**Interviewer:** The target is a type IV toxin-antitoxin system AbiEi family antitoxin domain-containing protein from Micrococcaceae.

Target sequence: MKVDTALALVDHRWPRQVVASTSDLAAAGLDSRVLTAAVQSGAVFRLRRGAYVRSSYWNTLTPCTAM

Starting nanobody, numbered sequentially along the chain: QVQLQESGGGLVAAGGSLRLSCAASGNIDDDYLMGWYRQAPGKERELVASILSEQLIRYADSVKGRFTISRDNAKNTVYLAMASLKPEDTAVYYCAAADLAGDTSPRIDHFSFAYWGQGTQVTVSS

In silico complex, binder last:
């Protein structure tokens, strides 16, 4: 799968959770091919088996202040 | 529901070290964002460090290189190792937690922690 296609799907379909499970992602139409490409490109971070977070979300997630 | 209990505070001379612990009474899984805050008298509470995973850690600029946050999921505990302590580090230190995977996951750009400990005092003498 082309990386640009995988990133577009991640951008459009990521569920509302900041950390999403494999089953949440599959229900949103983000299958293992998409996730593999997104992880390899650095757009998605795999926290552990079955749990993912978008790198852009981590980069902007700060509690109350930008410290 | 999660309850957080800090320990390890105390009086220490400048240049010294302390390790704070935050024990959780509920299950803190890997989807929780854990953080340490501090509040000195007359000042606003400020973020010191936060951790989601060993690769996803953030520090306040004022503590970078001196403080280390870590978590031990087997012990359901989060730590703050503080080295090269300065009188300016004197504060009450609070542990905080937020569930990032739940249906009520917080908004990314307007985030607050749902659970807080009661705090532990750190006093650094000159």
């Amino acid at each position: 799968m082309k990386v640009d296609t995988a990133l577009a799907l991640v951008d459009h379909r990521w569920p509302r959770q900041v950390v999403a499970s494999t089953s949440d992602l599959a229900a949103a139409g983000l299958d293992s091919r998409v996730l593999t490409a997104a992880v390899q490109s650095g757009a998605v971070f795999r926290l552990r088996r079955g749990a993912y977070v978008r790198s852009s979300y981590w980069n902007t997630l700060t509690p109350c202040t930008a410290m | 529901q999660v309850q957080l209990q800090e320990s390890g505070g105390g009086l220490v001379a400048a240049g010294g070290s302390l390790r704070l612990s935050c024990a959780a009474s509920g299950n803190i899984d890997d989807d929780y964002l854990m953080g340490w805050y501090r509040q000195a008298p007359g000042k606003e509470r400020e973020l010191v460090a936060s951790i989601l995973s060993e690769q996803l850690i953030r520090y306040a600029d004022s503590v970078k290189g001196r403080f280390t946050i870590s978590r031990d999921n087997a012990k359901n505990t989060v730590y703050l190792a503080m080295a090269s302590l300065k009188p300016e580090d004197t504060a009450v230190y609070y542990c905080a937690a937020a569930d990032l995977a739940g249906d009520t996951s917080p908004r990314i750009d307007h985030f607050s922690f749902a659970y807080w400990g009661q705090g532990t005092q750190v006093t650094v003498s000159s």

**Designer:** All structures and binding outcomes here are predictions, with no experiments behind them.

**Interviewer:** The first trial changes the binder's leucine 100 to glycine, in CDR3. What happens?

**Designer:** The starting design, our baseline, has no reliable placement on the target, so the leucine's partners are unknown. Predicted affinity decreases, and the placement stays uncertain.

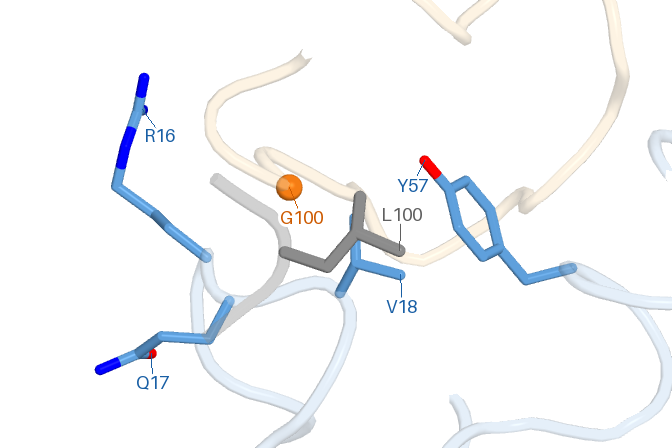
Leucine 100 to glycine near target Arg16, Val18 and Tyr57, with the old binder overlaid on the new pose, the old side chain gray, the new orange and target residues blue. The close-ups each come from a single predicted structure, whose polar contacts are dashed; the description keeps to bonds found in a majority of the models.

**Interviewer:** What about aspartate 30 to asparagine in CDR1, with proline 106 to arginine in CDR3?

**Designer:** Neither original residue has dependable contacts. The predicted effect is negative, and the two mutations can't be judged separately.

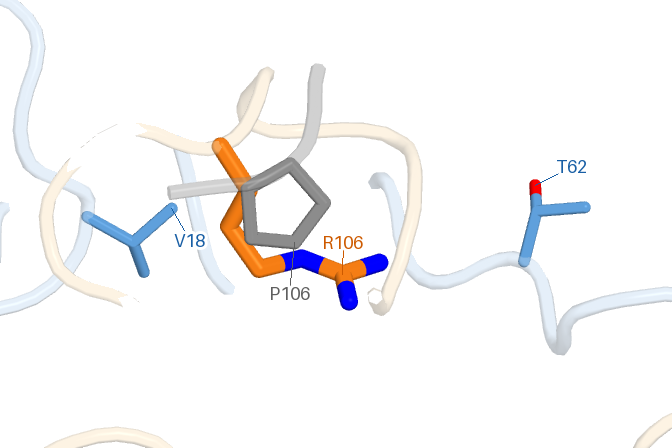
Proline 106 to arginine, with target Val18 and Thr62.

**Interviewer:** And leucine 56 to valine with arginine 58 to proline, both in CDR2?

**Designer:** Their starting partners are also unknown. Predicted affinity decreases. Proline restricts the backbone and removes a hydrogen bond donor, but I can't single it out.

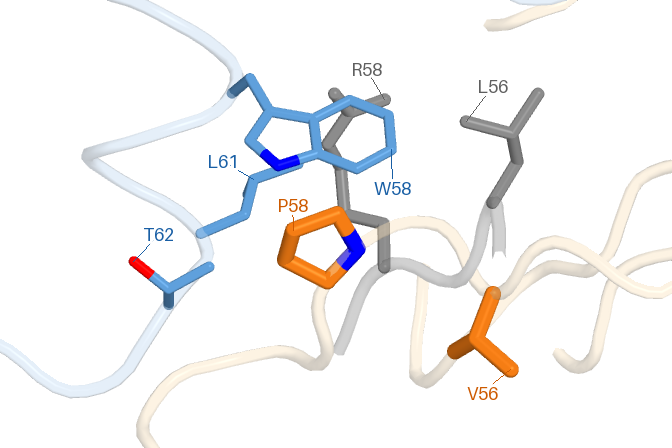
Leucine 56 to valine and arginine 58 to proline, overlaid near target Trp58, Leu61 and Thr62.

**Interviewer:** Next comes serine 53 to phenylalanine in CDR2, with serine 105 to asparagine in CDR3.

**Designer:** Neither serine can be placed against the target. The pair has a negative predicted effect, and no clear binding mode emerges.

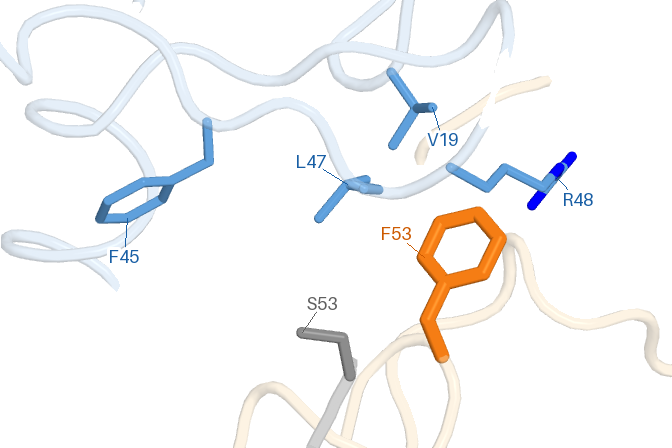
Serine 53 to phenylalanine, with target Val19, Phe45, Leu47 and Arg48.

**Interviewer:** How does leucine 52 to lysine fare in CDR2?

**Designer:** What this leucine touches is unresolved. Predicted affinity decreases. Putting a charge on a hydrophobic surface may be costly, though the model is too uncertain to show that.

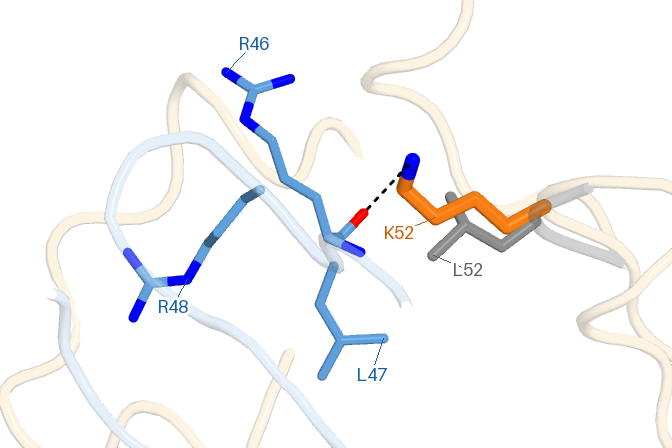
Leucine 52 to lysine, overlaid near target Arg46, Leu47 and Arg48.

**Interviewer:** What of serine 53 to tryptophan with serine 105 to tyrosine?

**Designer:** The serines still lack known partners, and the predicted effect is negative. Two large aromatic side chains leave the docking unsettled.

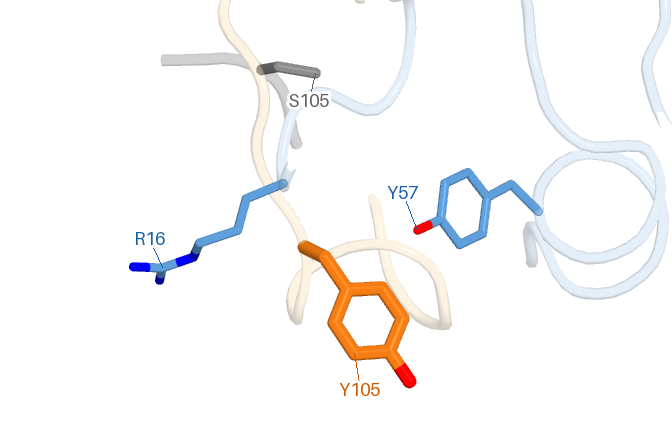
Serine 105 to tyrosine, overlaid near target Arg16 and Tyr57.

**Interviewer:** And leucine 52 to phenylalanine?

**Designer:** Starting from the same unplaced leucine, predicted affinity decreases. Both a charged and an aromatic replacement lose, so leucine's size and shape may matter.

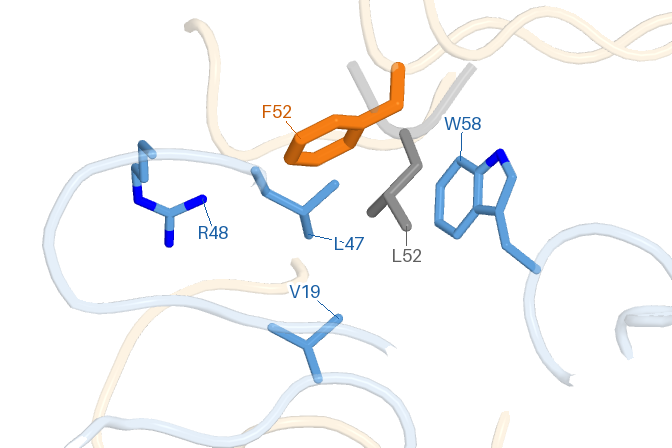
Leucine 52 to phenylalanine, with target Val19, Leu47, Arg48 and Trp58.

**Interviewer:** In CDR3, what does phenylalanine 111 to leucine do?

**Designer:** The ring has no contacts I can trust. The predicted effect is negative, with no reliable geometry to explain it.

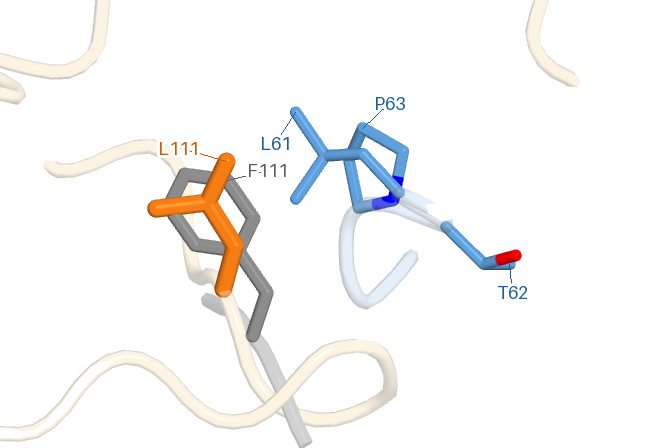
Phenylalanine 111 to leucine, with target Leu61, Thr62 and Pro63.

**Interviewer:** And nearby, phenylalanine 113 to asparagine?

**Designer:** This ring's partners are equally unclear. Predicted affinity decreases, perhaps through lost hydrophobic surface. The starting design remains the baseline.

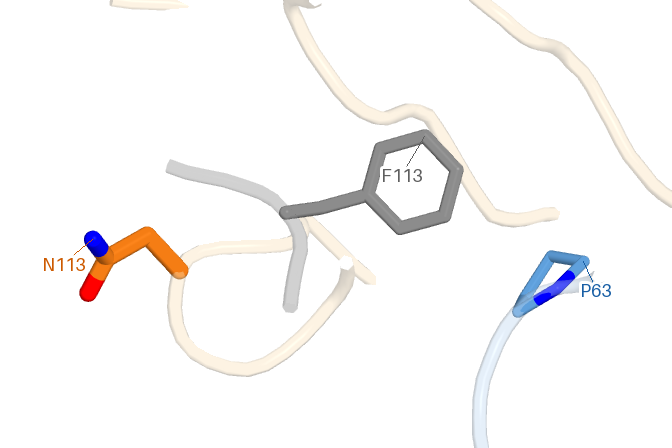
Phenylalanine 113 to asparagine, with target Pro63.

**Interviewer:** Next is aspartate 31 to threonine in CDR1, with arginine 58 to lysine.

**Designer:** Neither has defined contacts beforehand. Predicted affinity increases, and both mutations enter the baseline. A credible pose appears, with binder Thr31 against target Val19. Binder Lys58 rests on target Trp58 and hydrogen bonds to the target backbone at Trp58 and Leu61. Lysine's amine plausibly suits the exposed carbonyls at this helix end, but either mutation could drive the gain.

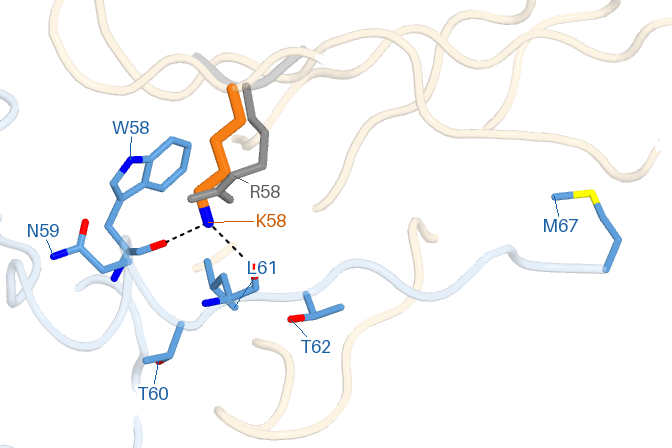
Arginine 58 to lysine, with target Trp58 through Thr62 and Met67.

**Interviewer:** On that baseline, what about aspartate 30 to arginine?

**Designer:** The aspartate lies against target Arg48. The predicted effect is positive, so the mutation is kept. Arginine contacts both Leu47 and Arg48 of the target, while binder Asp29 gains contact with target Arg48, and binder Lys58 with target Asn59. The longer side chain may offer enough packing to offset a neighboring like charge. There are costs: binder Thr31 loosens from target Val19, and binder Tyr37 and Leu100 lose hydrogen bonds to the target backbone.

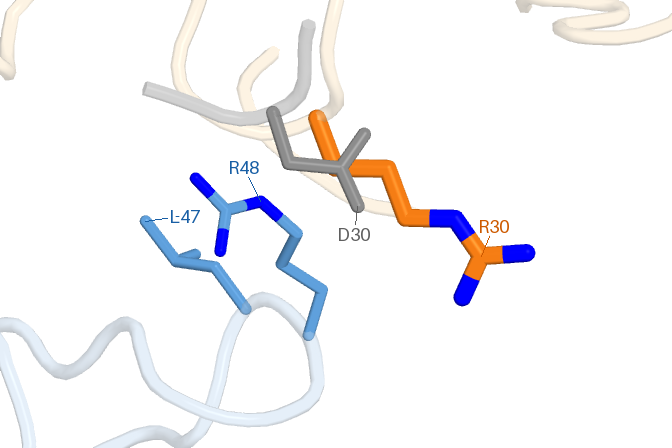
Aspartate 30 to arginine, with target Leu47 and Arg48.

**Interviewer:** What does leucine 100 to glycine do in this setting?

**Designer:** The leucine only grazes target Val18, Val19 and Leu61. Predicted affinity decreases sharply. Glycine just brushes target Val19, and the binder shifts. Its Asp29 loses a salt bridge to target Arg48, although its Arg30 and Tyr32 find new partners. Glycine's flexibility may unsettle CDR3, which would also fit the first trial.

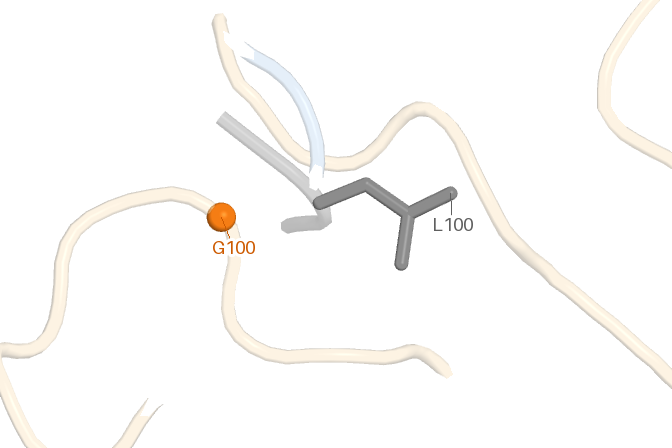
Leucine 100 to glycine, overlaid on the new pose, with no target residue close enough to draw.

**Interviewer:** And aspartate 103 to glutamate, also in CDR3?

**Designer:** The aspartate touches target Val18, and their backbones share a hydrogen bond. Predicted affinity increases, and glutamate joins the baseline. It keeps both contacts, while binder Thr104 now meets target Arg16 and binder Ser105 forms a backbone hydrogen bond with that arginine. Framework Tyr37 regains its bond to the backbone of target Cys64. The extra methylene may let the loop settle more comfortably.

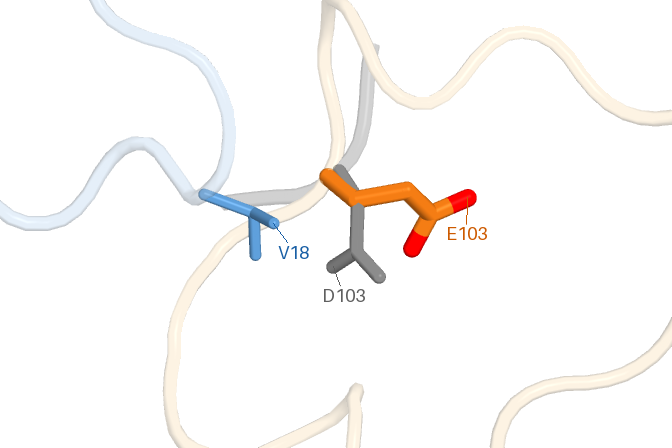
Aspartate 103 to glutamate, with target Val18.

**Interviewer:** How about threonine 31 to valine?

**Designer:** The threonine sits at the fringe of target Val19, Leu47, Arg48 and Ala51. The predicted effect is strongly negative. Valine only skims target Arg48. Binder Tyr32 gains contacts, but binder Asp29 loses its salt bridge and binder Arg30 leaves target Leu47. Valine is about threonine's size, so I infer that the hydroxyl helps arrange CDR1.

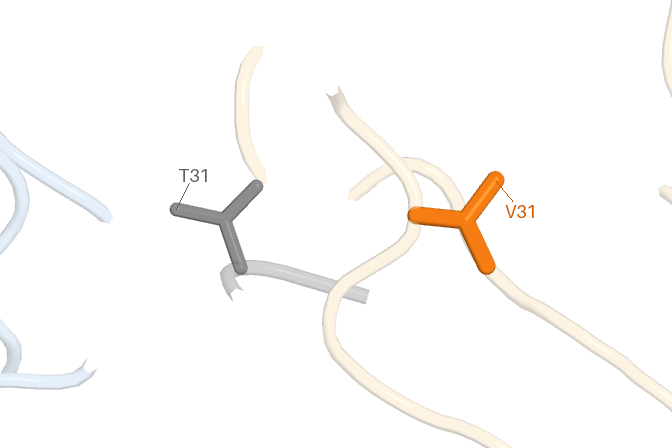
Threonine 31 to valine, overlaid on the new pose, with no target residue within drawing range.

**Interviewer:** What follows from glutamate 103 to threonine?

**Designer:** Glutamate has its packing and backbone bond with target Val18. Predicted affinity decreases steeply. Threonine retains both, so the contacts don't explain the loss.

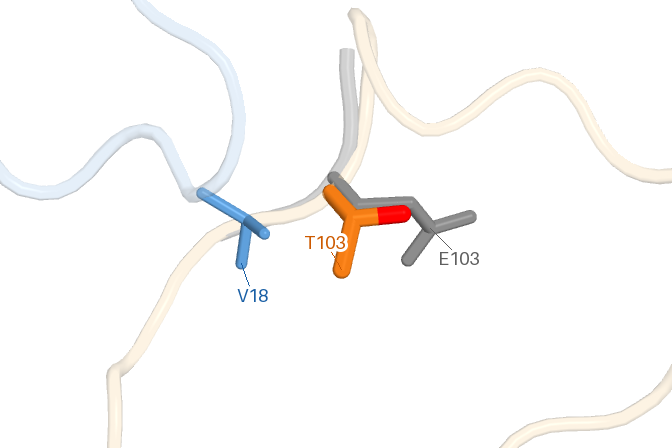
Glutamate 103 to threonine, with target Val18.

**Interviewer:** And leucine 56 to glutamine?

**Designer:** The leucine nestles against target Phe45 and Trp58. There is a large negative predicted effect. Glutamine reaches the same rings, but its polar amide probably suits them less well. Binder Arg30 also loses its packing against target Leu47 and Arg48.

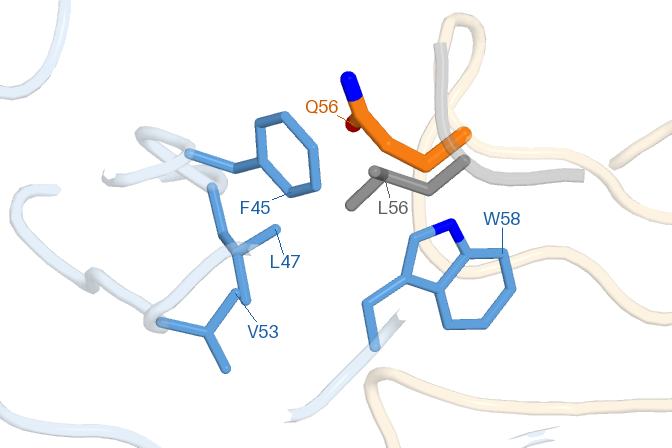
Leucine 56 to glutamine, with target Phe45, Leu47, Val53 and Trp58.

**Interviewer:** What does phenylalanine 111 to lysine do?

**Designer:** The phenylalanine lies on target Leu61 and Pro63, and its backbone bonds to that of target Cys64. Predicted affinity decreases greatly. Lysine finds no lasting contact. Binder Tyr37 and Ser105 lose their hydrogen bonds and binder Phe113 leaves target Pro63, though binder His110 picks up target Met67. The ring likely anchors this region in a way a flexible, charged chain cannot.

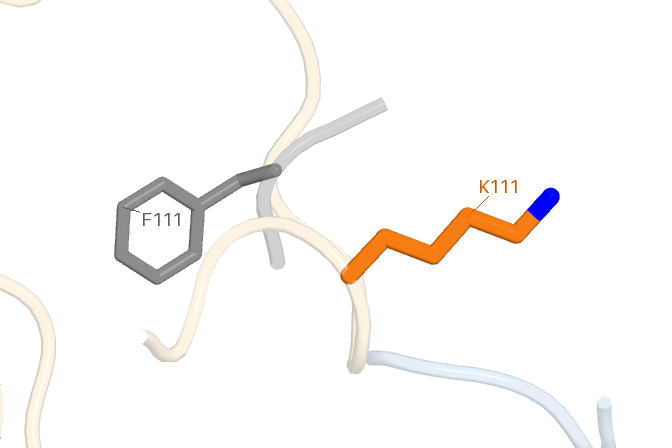
Phenylalanine 111 to lysine, overlaid on the new pose, with no target residue near enough to show.

**Interviewer:** How does glutamate 103 to serine compare with the baseline?

**Designer:** Glutamate's partner is again target Val18. The predicted effect is negative, though less so than with threonine. Serine keeps the same packing and backbone bond. Since glutamate beats all three shorter residues, length may matter, but their direct contacts don't distinguish them.

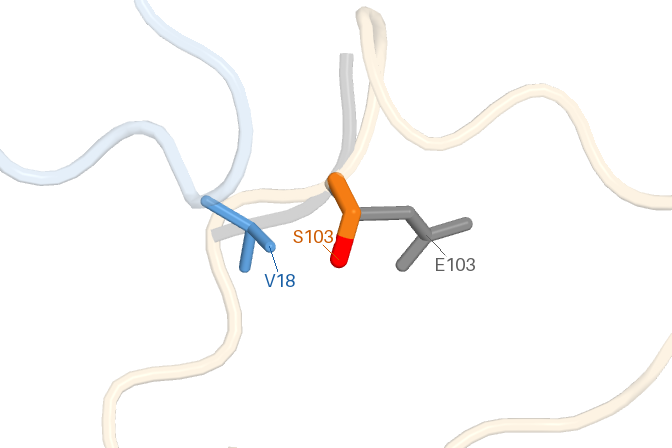
Glutamate 103 to serine, with target Val18.

**Interviewer:** What about lysine 58 to histidine with phenylalanine 111 to tyrosine?

**Designer:** The lysine bonds to the target backbone at Trp58 and Leu61, and the phenylalanine engages target Leu61, Pro63 and Cys64. Predicted affinity decreases by a wide margin. Histidine rests on target Thr62 without lysine's bonds, tyrosine merely brushes target Met67, and binder Tyr37 loses its hydrogen bond. Histidine may be too short and tyrosine's hydroxyl may fit poorly, but their shares of the loss can't be separated.

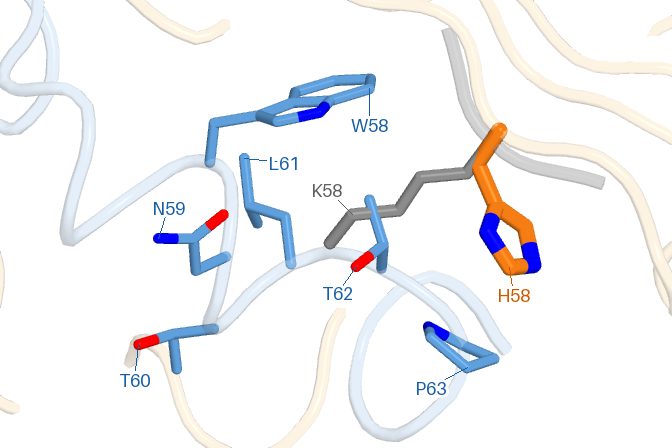
Lysine 58 to histidine, with target Trp58 through Pro63.

**Interviewer:** Which design is best overall?

**Designer:** The one carrying aspartate 30 to arginine, aspartate 31 to threonine, arginine 58 to lysine and aspartate 103 to glutamate. Its predicted affinity increases greatly over the start, and its modelled interface is moderately confident.

Its sequence is: QVQLQESGGGLVAAGGSLRLSCAASGNIDRTYLMGWYRQAPGKERELVASILSEQLIKYADSVKGRFTISRDNAKNTVYLAMASLKPEDTAVYYCAAADLAGETSPRIDHFSFAYWGQGTQVTVSS

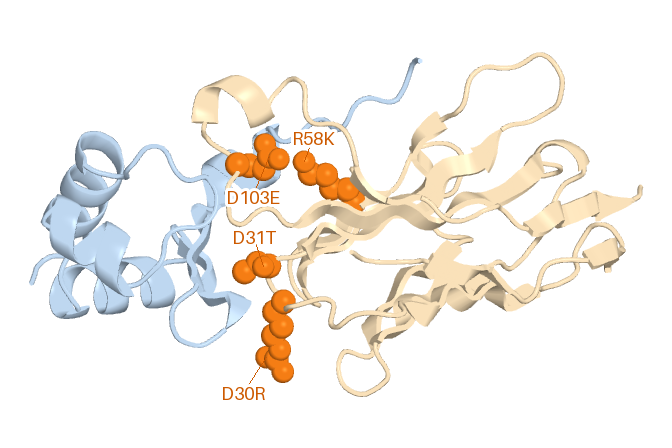
The final complex, with the target pale blue, the binder pale orange and side chains that differ from the start as orange spheres.

**Interviewer:** So what does this target want from a binder?

**Designer:** The predictions favor hydrophobic side chains over its nonpolar surface. Binder Leu33, Leu52 and Leu56 gather around target Trp58, with target Phe45, Leu47 and Leu61 alongside. Binder Ile108 meets target Val18, Tyr57 and Leu61, while binder Phe111, Phe113 and framework Leu47 cover target Pro63.

Around that core, they favor hydrogen bonds to the target's backbone from binder Lys58 and Tyr37, and from the CDR3 backbone at 103, 105 and 111. Glutamate is the best residue tried at 103. In CDR1, they favor Asp29 pairing with target Arg48, a long arginine at 30 and a small, polar threonine at 31.

They disfavor polar or charged replacements for binder Leu56 and Phe111, glycine at 100, valine at 31 and shorter side chains at 103. Even binder residues that hardly touch the target, such as Thr31 and Leu100, can matter greatly to predicted affinity, probably by shaping the loops that do.